# Mutating an antibody Fv against a Pseudomonas LuxR-type domain

The target is an HTH luxR-type domain-containing protein from Pseudomonas.

Target sequence: MEFAVTLDIKLTPREQEVLVWSGRGKSSWEISRILACSEATVNFHFANIRRKFAVGSRSVAVLLALEKGLITLC

Starting Fv, with heavy (HC) and light (LC) chains each numbered sequentially: VH: QVQLVQSGAEVKKPGASVKVSCKGSGYTFTHSFIHWVRQAPGQRLEWIGEITTDYGEAKYNQKFKGRVTLTVDISASTAYMELSSLRSEDTAVYYCARTDQETGDEIWGQGTLVTVSS VL: DVVMTQSPLSLPVTPGEPASISCRSSQSLVEDDGDPDLNWYLQKPGQSPQLLIYGNSYRDSGVPDRFSGSGSGTDFTLKISRVEAEDVGVYYCMQLWQFPLTFGQGTKVEIK

Computed backbone of the complex, before any changes:
């Protein structure tokens, strides 16, 4: 991974939505039903999130996003 | 009509630098991943790095770390790749590609031949 | 780095016949219930690469349905159900799971 010290990572609105629902324990299929889109679309956005955070895990991405104030799980 | 237009071919000597531009037509670069890929004669495609336009973060293939700088000028819809300390093995066609973060639509520039010869 | 290995490297085909290209990764390209982070590209003679398949199995806009991707974990296949003359060129798989992003060696498809 390339060194990235202080990133102001920006999530698109859709990325925020899928990541929040993932943090609430929903699967890609469940998220697709909640957001009224295809499971493929949900997985596409997770792939983008993984690339932005440079992590291999959705749960790590959720934790990082919470830590940085990019999402909330209320 | 959307396309990426790259700057023209370059002939460089070892040790020099080259800066390739990649201009988007018909759209803005917001919400984009801009990839840079090269292809030496007869070789496979090789990823150089990417820049995420929303916050300007670049990620580099470690093979090129220290020699490559990726930047973007969003107001000009233009991405740049600068490669320094050129070597003969850097002779290749250099491509830019843009992937839309919302749709996944991906387009490629026409390629820029960089020839490094002594 | 994730190593991508394609086979065959050269694939002569007869128009109208099916073709199949294999791509293997040195590690899994997927986690949980997601899609594999694998793309397929075609580089036609004298042209830039073009995206055919993303997420292992999803055709990019405008790609004919004779192209399909399948596979799991570390083993992936691109199939062309009926090869046409315009399909000649070099096919590459690319993994997007881990930086640096990496390509296979390419499979040259040509009319025999």
């Amino acid at each position: 991974m390339e060194f990235a010290v202080t990133l102001d990572i920006k999530l698109t609105p859709r990325e925020q939505e899928v990541l929040v629902w993932s943090g609430r324990g929903k699967s890609s299929w469940e998220i697709s039903r909640i957001l009224a889109c295809s499971e493929a679309t949900v997985n596409f956005h997770f792939a983008n999130i993984r690339r932005k955070f440079a992590v291999g895990s959705r749960s790590v991405a959720v934790l990082l996003a919470l830590e940085k104030g990019l999402i909330t799980l209320c | 009509q959307v396309q990426l237009v790259q700057s023209g071919a370059e002939v460089k000597k070892p040790g020099a630098s080259v800066k390739v531009s990649c201009k988007g037509s018909g759209y803005t670069f917001t919400h984009s991943f801009i990839h840079w890929v090269r292809q030496a004669p007869g070789q496979r495609l090789e990823w150089i790095g990417e820049i995420t336009t929303d916050y300007g973060e670049a990620k580099y293939n470690q093979k090129f770390k220290g020699r490559v700088t990726l930047t973007v000028d969003i107001s000009a819809s233009t991405a740049y790749m600068e490669l320094s300390s050129l070597r003969s093995e850097d002779t290749a066609v250099y491509y830019c590609a843009r992937t839309d973060q919302e749709t996944g639509d991906e387009i490629w520039g026409q390629g820029t031949l960089v020839t490094v010869s002594s | 780095d994730v190593v991508m290995t394609q086979s065959p490297l050269s694939l002569p085909v007869t128009p109208g016949e099916p073709a199949s290209i294999s791509c293997r990764s040195s590690q899994s390209l997927v986690e949980d219930d997601g899609d594999p982070d694998l793309n397929w590209y075609l580089q036609k003679p004298g042209q830039s690469p073009q995206l055919l398949i993303y997420g292992n199995s999803y055709r990019d806009s405008g790609v004919p349905d004779r192209f399909s991707g399948s596979g799991s974990g570390t083993d992936f296949t691109l199939k062309i159900s009926r090869v046409e003359a315009e399909d000649v060129g070099v096919y590459y798989c690319m993994q997007l799971w881990q930086f640096p992003l990496t390509f296979g060696q390419g499979t040259k498809v040509e009319i025999k």

All structures here are predicted, and every binding outcome is computed from them rather than measured.

## HC CDR2 and the LC loops

Round 1 pairs HC Y55→D with LC D33→Y. HC Y55 lies against target D8, I9 and K10 (residues without a chain label are the target's). LC D33 hydrogen-bonds to S28 and forms a salt bridge with R58, close to the like charge of E39. My read on the prediction: probably a loss in affinity. HC D55 pairs with K10, but LC Y33 only grazes R58, and the pose shifts, parting HC E50 from R51. The new charge pair apparently cannot repay the lost contacts.

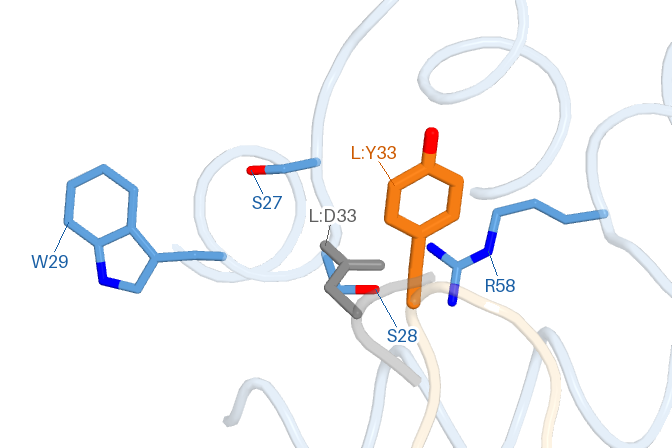
LC D33→Y near S28 and R58, with the old side chain gray, the new one orange and target residues blue. These views use one predicted model apiece and draw its polar contacts as dashes; the description keeps to bonds found in a majority of the models.

Round 2 tries LC E31→Y and LC D37→F on the starting design. LC E31 hydrogen-bonds to the S57 backbone, and LC D37 forms a salt bridge with R50. The predicted interaction loses a great deal of strength. No reliable pose emerges, so I can only infer that aromatic rings are poor substitutes for acids beside this arginine-rich surface.

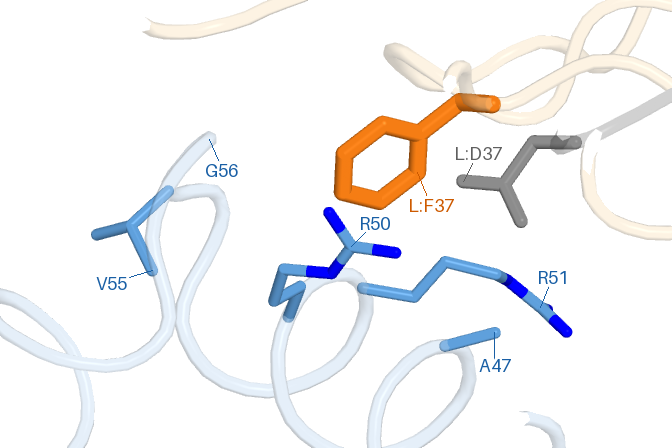
LC D37→F near A47, R50 and R51.

Round 3 makes LC Y58→M and LC F99→M, replacing rings that rest on A40 and A54, respectively. The binder is predicted to end up binding worse. LC M58 still reaches A40, but LC M99 leaves A54, and LC D33 loses a hydrogen bond to S28. Flexible methionines may cover these small alanines less well than flat rings do.

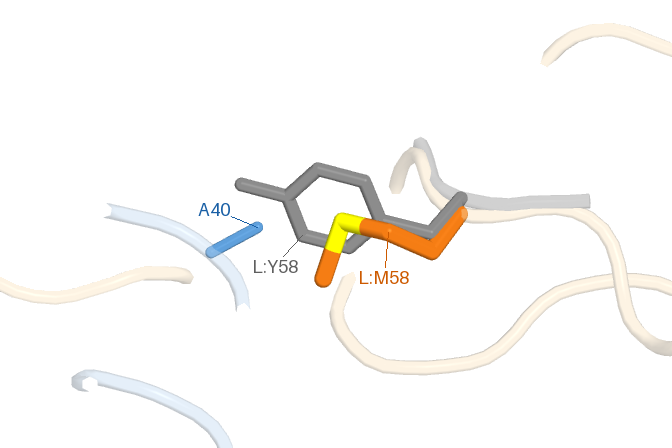
LC Y58→M beside A40.

Round 4 combines HC E57→Y and LC W97→T. HC E57 touches L7, while LC W97 lies against R50 and G56 and hydrogen-bonds to R50 through its backbone. I read the model as a probable drop in affinity. HC Y57 keeps the L7 contact, but LC T97 merely brushes V55. Threonine may be too small here, even though LC E31 picks up a salt bridge to R50.

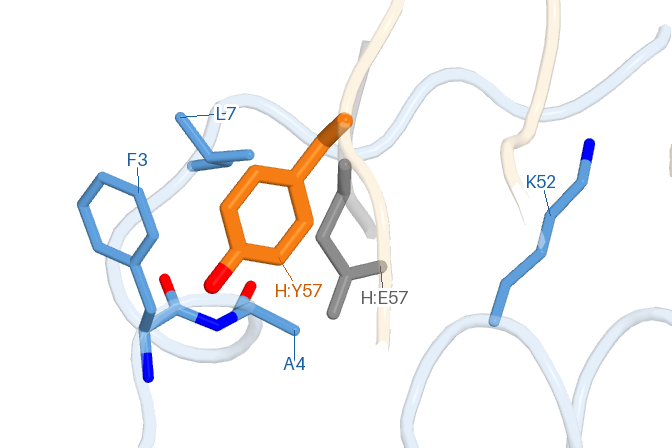
HC E57→Y near F3, A4, L7 and K52.

Round 5 repeats HC E57→Y, beside L7, with LC L96→Y, where the leucine skims R50 and R51. The modelled interaction weakens against the best design so far. HC Y57 stays on L7 and LC Y96 reaches A47, but LC F99 leaves A54 and LC D33 loses a hydrogen bond to S28. The added bulk may unsettle neighboring contacts.

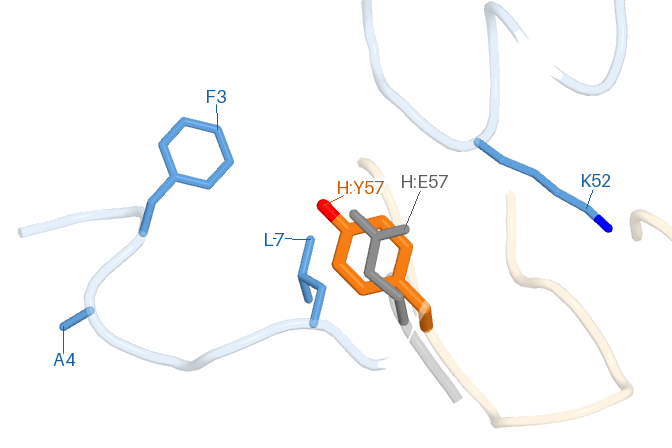
HC E57→Y with L7 and K52 among the surrounding residues.

Round 6 joins HC Y55→D to LC E31→D. The tyrosine covers D8 through K10, and the glutamate bonds to the S57 backbone. As for this pair, the binder is expected to bind worse. Its pose is too uncertain for contacts to explain why, and the starting design remains the best so far.

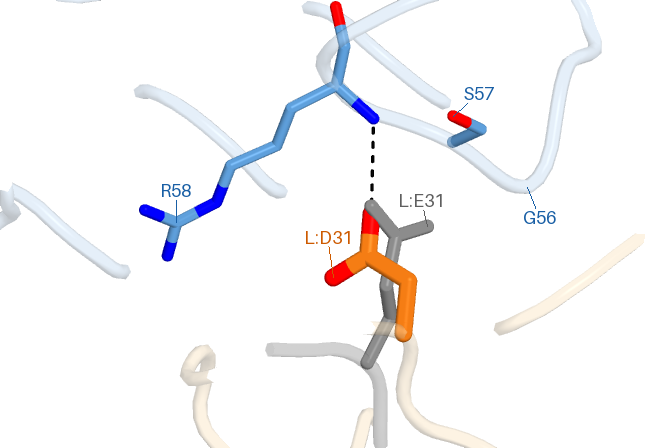
LC E31→D near G56, S57 and R58.

Round 7 introduces LC D33→E and LC L101→H. LC D33 engages S28 and R58, while LC L101 hardly reaches R51. My read on the prediction: probably a large gain in affinity. LC E33 keeps the S28 hydrogen bonds and R58 salt bridge, adds packing on S27 and R58 and a backbone hydrogen bond to R58, and no longer sits close to E39. LC H101 settles against R51, and LC E31 pairs with R50. The longer acid plausibly places its charge better, though either mutation could drive the gain. Both carry forward.

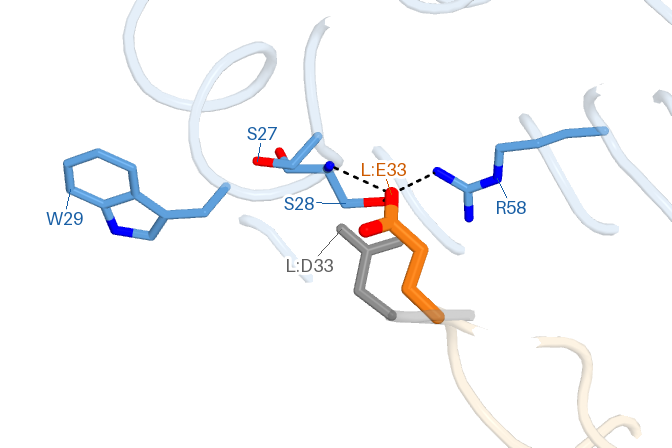
LC D33→E near S27, S28, W29 and R58.

## Around target K10, K52 and the N43–R50 stretch

Round 8 tests HC E57→Q and HC Q101→E. HC E57 now only grazes I9 and K52; HC Q101 hydrogen-bonds to K52 and, through its backbone, to N48. The computed interaction loses strength against the round 7 design. HC Q57 touches L7, and HC E101 gains a salt bridge with K52 but sits near E15. Repulsion from that acid may outweigh the new pairing.

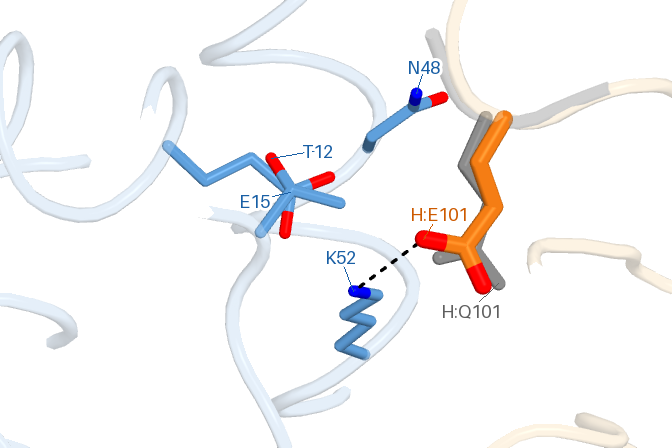
HC Q101→E among T12, E15, N48 and K52.

Round 9 makes LC D35→G and LC D37→I. The first aspartate hydrogen-bonds to N43, and the second pairs with R50. The binder ends up with far worse predicted binding. Both replacements make only glancing contact, and LC E31 loses its hold on R58. New packing by LC P36 on F44 and A47 seems a poor exchange for the polar contacts.

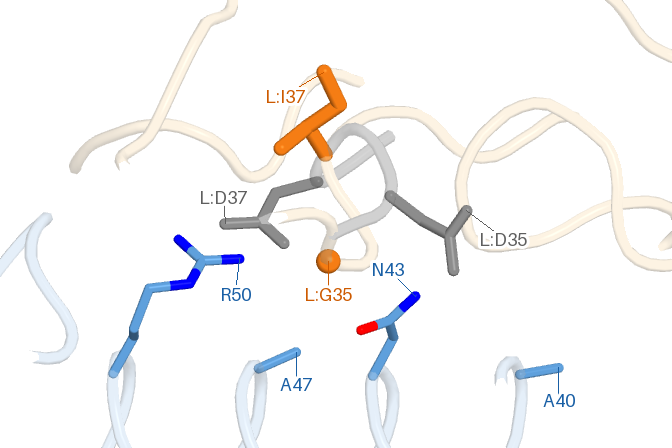
LC D35→G and LC D37→I near A40, N43, A47 and R50.

Round 10 tries HC E57→R, at the fringe of I9 and K52, with HC Q101→K, whose glutamine bonds to N48 and K52. I read the prediction as a probable steep loss in affinity. No dependable pose results, though added positive charge near K52 could well be repelled.

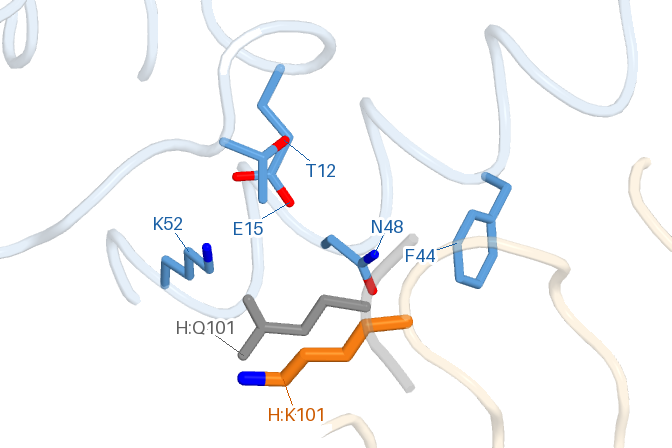
HC Q101→K near E15, N48 and K52.

Round 11 pairs HC D54→S with HC E57→Y. HC D54 rests against K10, and HC E57 skims I9 and K52. The modelled interaction is much weaker than that of the best design so far. HC S54 nearly lets go of K10, while HC Y57 meets L7. Removing acids near these lysines may cost attraction, but the modest contact changes do not explain so large a drop.

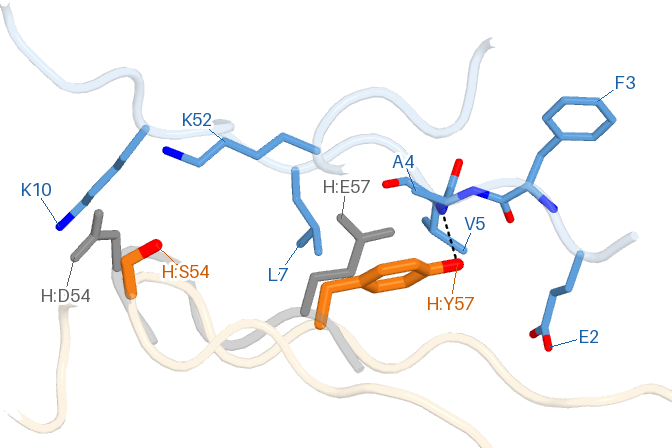
HC E57→Y and HC D54→S near L7, K10 and K52.

## LC CDR1 and target G56–S59

Round 12 combines LC D35→S and LC W97→F. LC D35 hydrogen-bonds to N43, and LC W97 now lies against G56 alone. With these mutations, the binder is predicted to bind better. LC S35 gives up the N43 bond, while LC F97 stays on G56. LC E31 trades R50 for G56 and S57, and LC D32 gains a hydrogen bond to S57. The loop may sit better along this stretch, though neither mutation is tested alone. Both carry forward.

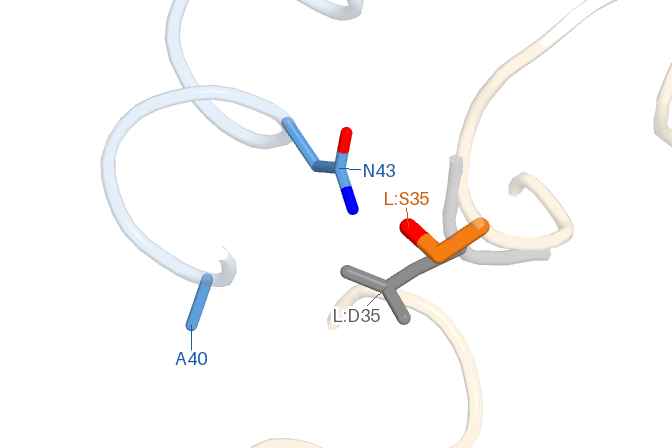
LC D35→S near A40 and N43.

Round 13 tests HC F33→Y and LC D32→S. HC F33 nestles against N48, R51 and K52; LC D32 hydrogen-bonds to S57, S59 and the backbone of R58 and S59. My read on the model: probably a large loss in affinity against the round 12 design. The pose is unresolved. The added hydroxyl may crowd the ring's site, or serine may fail to sustain the aspartate's network.

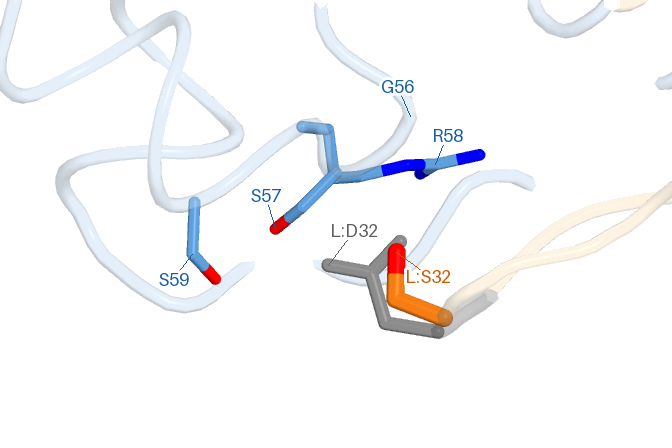
LC D32→S beside G56, S57, R58 and S59.

Round 14 makes HC E57→Q and LC D37→E. HC E57 lightly touches I9 and K52, and LC D37 pairs with R50. The predicted interaction weakens sharply. HC Q57 remains peripheral. LC E37 keeps the salt bridge and reaches A47, but LC D32 loses S57 and LC E31 moves off G56. Here a longer acid may pull the loop out of register.

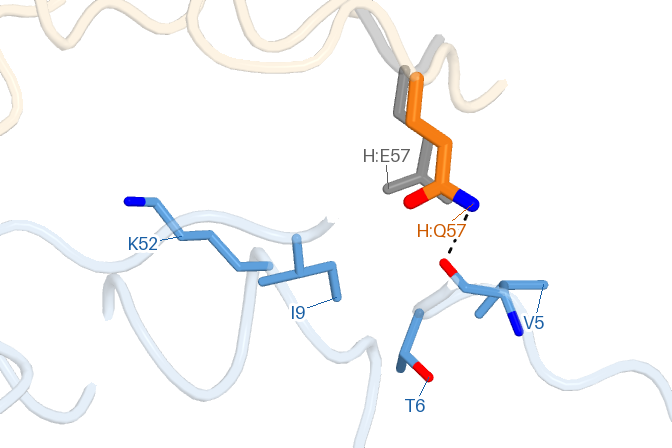
HC E57→Q near V5, T6, I9 and K52.

Round 15 tries LC E31→H and LC D32→Y, replacing acids that together span G56 through S59. As for this variant, binding is expected to be far worse. LC H31 hydrogen-bonds to R50 and the G56 backbone, but LC Y32 finds no stable partner, and LC F97 and LC H101 lose their packing. Loss of the LC D32 network is a likely contributor, consistent with round 13.

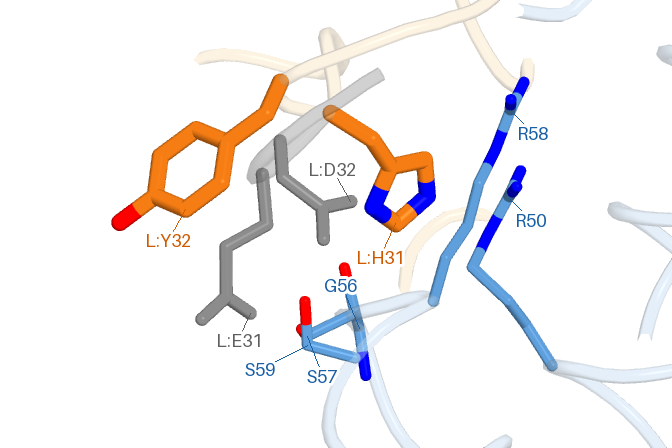
LC D32→Y and LC E31→H near R50 and G56 through S59.

## HC F33 and the N48–K52 surface

Round 16 pairs HC F33→D with HC G104→I. The phenylalanine contacts N48, R51 and K52, while the glycine just brushes F44. I read the prediction as a probable major loss in affinity. With no trustworthy pose, I can only suggest that aspartate cannot replace the ring's packing, or that isoleucine does not fit.

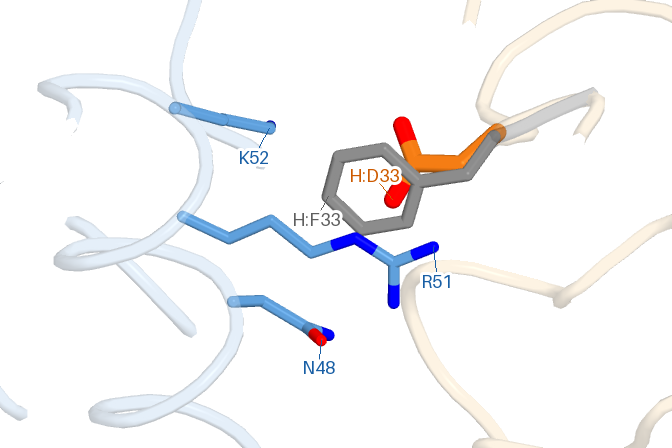
HC F33→D near N48, R51 and K52, with the variant laid onto the earlier design's pose.

Round 17 combines HC F33→G, removing that same ring, with HC T52→S, where the threonine grazes K52. The computed interaction loses much of its strength against the best design so far. The binder adopts a different pose, with the HC G33 backbone bonded to E39 and HC S52 against W29. This suggests that the ring helps anchor the earlier pose.

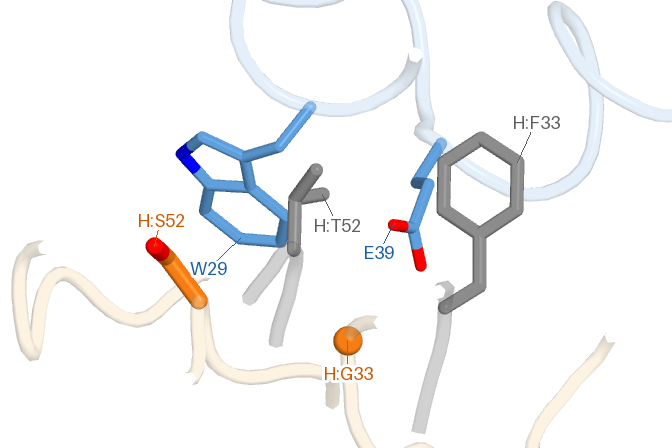
HC F33→G and HC T52→S near W29 and E39, with the old binder laid onto the new pose.

## The whole interface

The best design overall comes from round 12 and carries LC D33→E, LC D35→S, LC W97→F and LC L101→H. It is predicted to bind far better than the start, with a confidently modelled interface.

Final sequence: VH: QVQLVQSGAEVKKPGASVKVSCKGSGYTFTHSFIHWVRQAPGQRLEWIGEITTDYGEAKYNQKFKGRVTLTVDISASTAYMELSSLRSEDTAVYYCARTDQETGDEIWGQGTLVTVSS VL: DVVMTQSPLSLPVTPGEPASISCRSSQSLVEDEGSPDLNWYLQKPGQSPQLLIYGNSYRDSGVPDRFSGSGSGTDFTLKISRVEAEDVGVYYCMQLFQFPHTFGQGTKVEIK

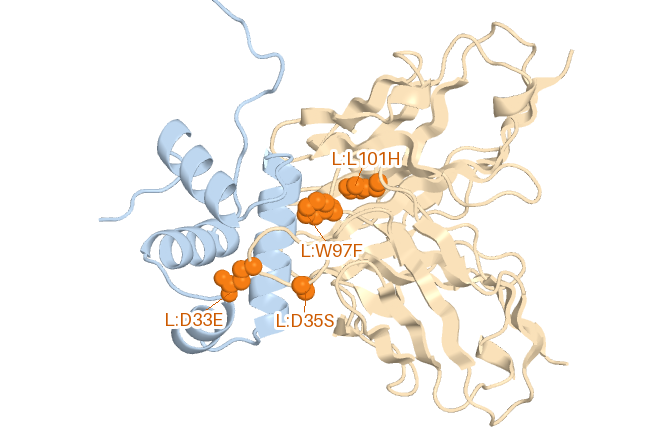
The final complex, with the target pale blue, the binder pale orange and side chains that differ from the start as orange spheres.

The predictions favor precisely placed acids in LC CDR1: a short LC D32 along S57–S59, a longer LC E33 reaching S28 and R58, and a short LC D37 at R50. Serine can serve at LC 35. Around these, they favor rings, with LC Y58 on A40, LC F97 on G56, LC F99 on A54 and LC H101 on R51. On the other chain, they favor HC F33 against N48, R51 and K52, HC Y55 along D8–K10, acids at HC 50 and HC 54 facing R51 and K10, and neutral HC Q101 bonding to N48 and K52.

Because mutations come in pairs, these individual preferences remain inferences. The predictions argue against aromatic replacements for the LC CDR1 acids, removing the packing rings, altering HC F33, or placing either charge at HC 101. No variant that replaces HC E57 improves predicted binding, and a new contact seldom appears worth disturbing an established hydrogen-bond network.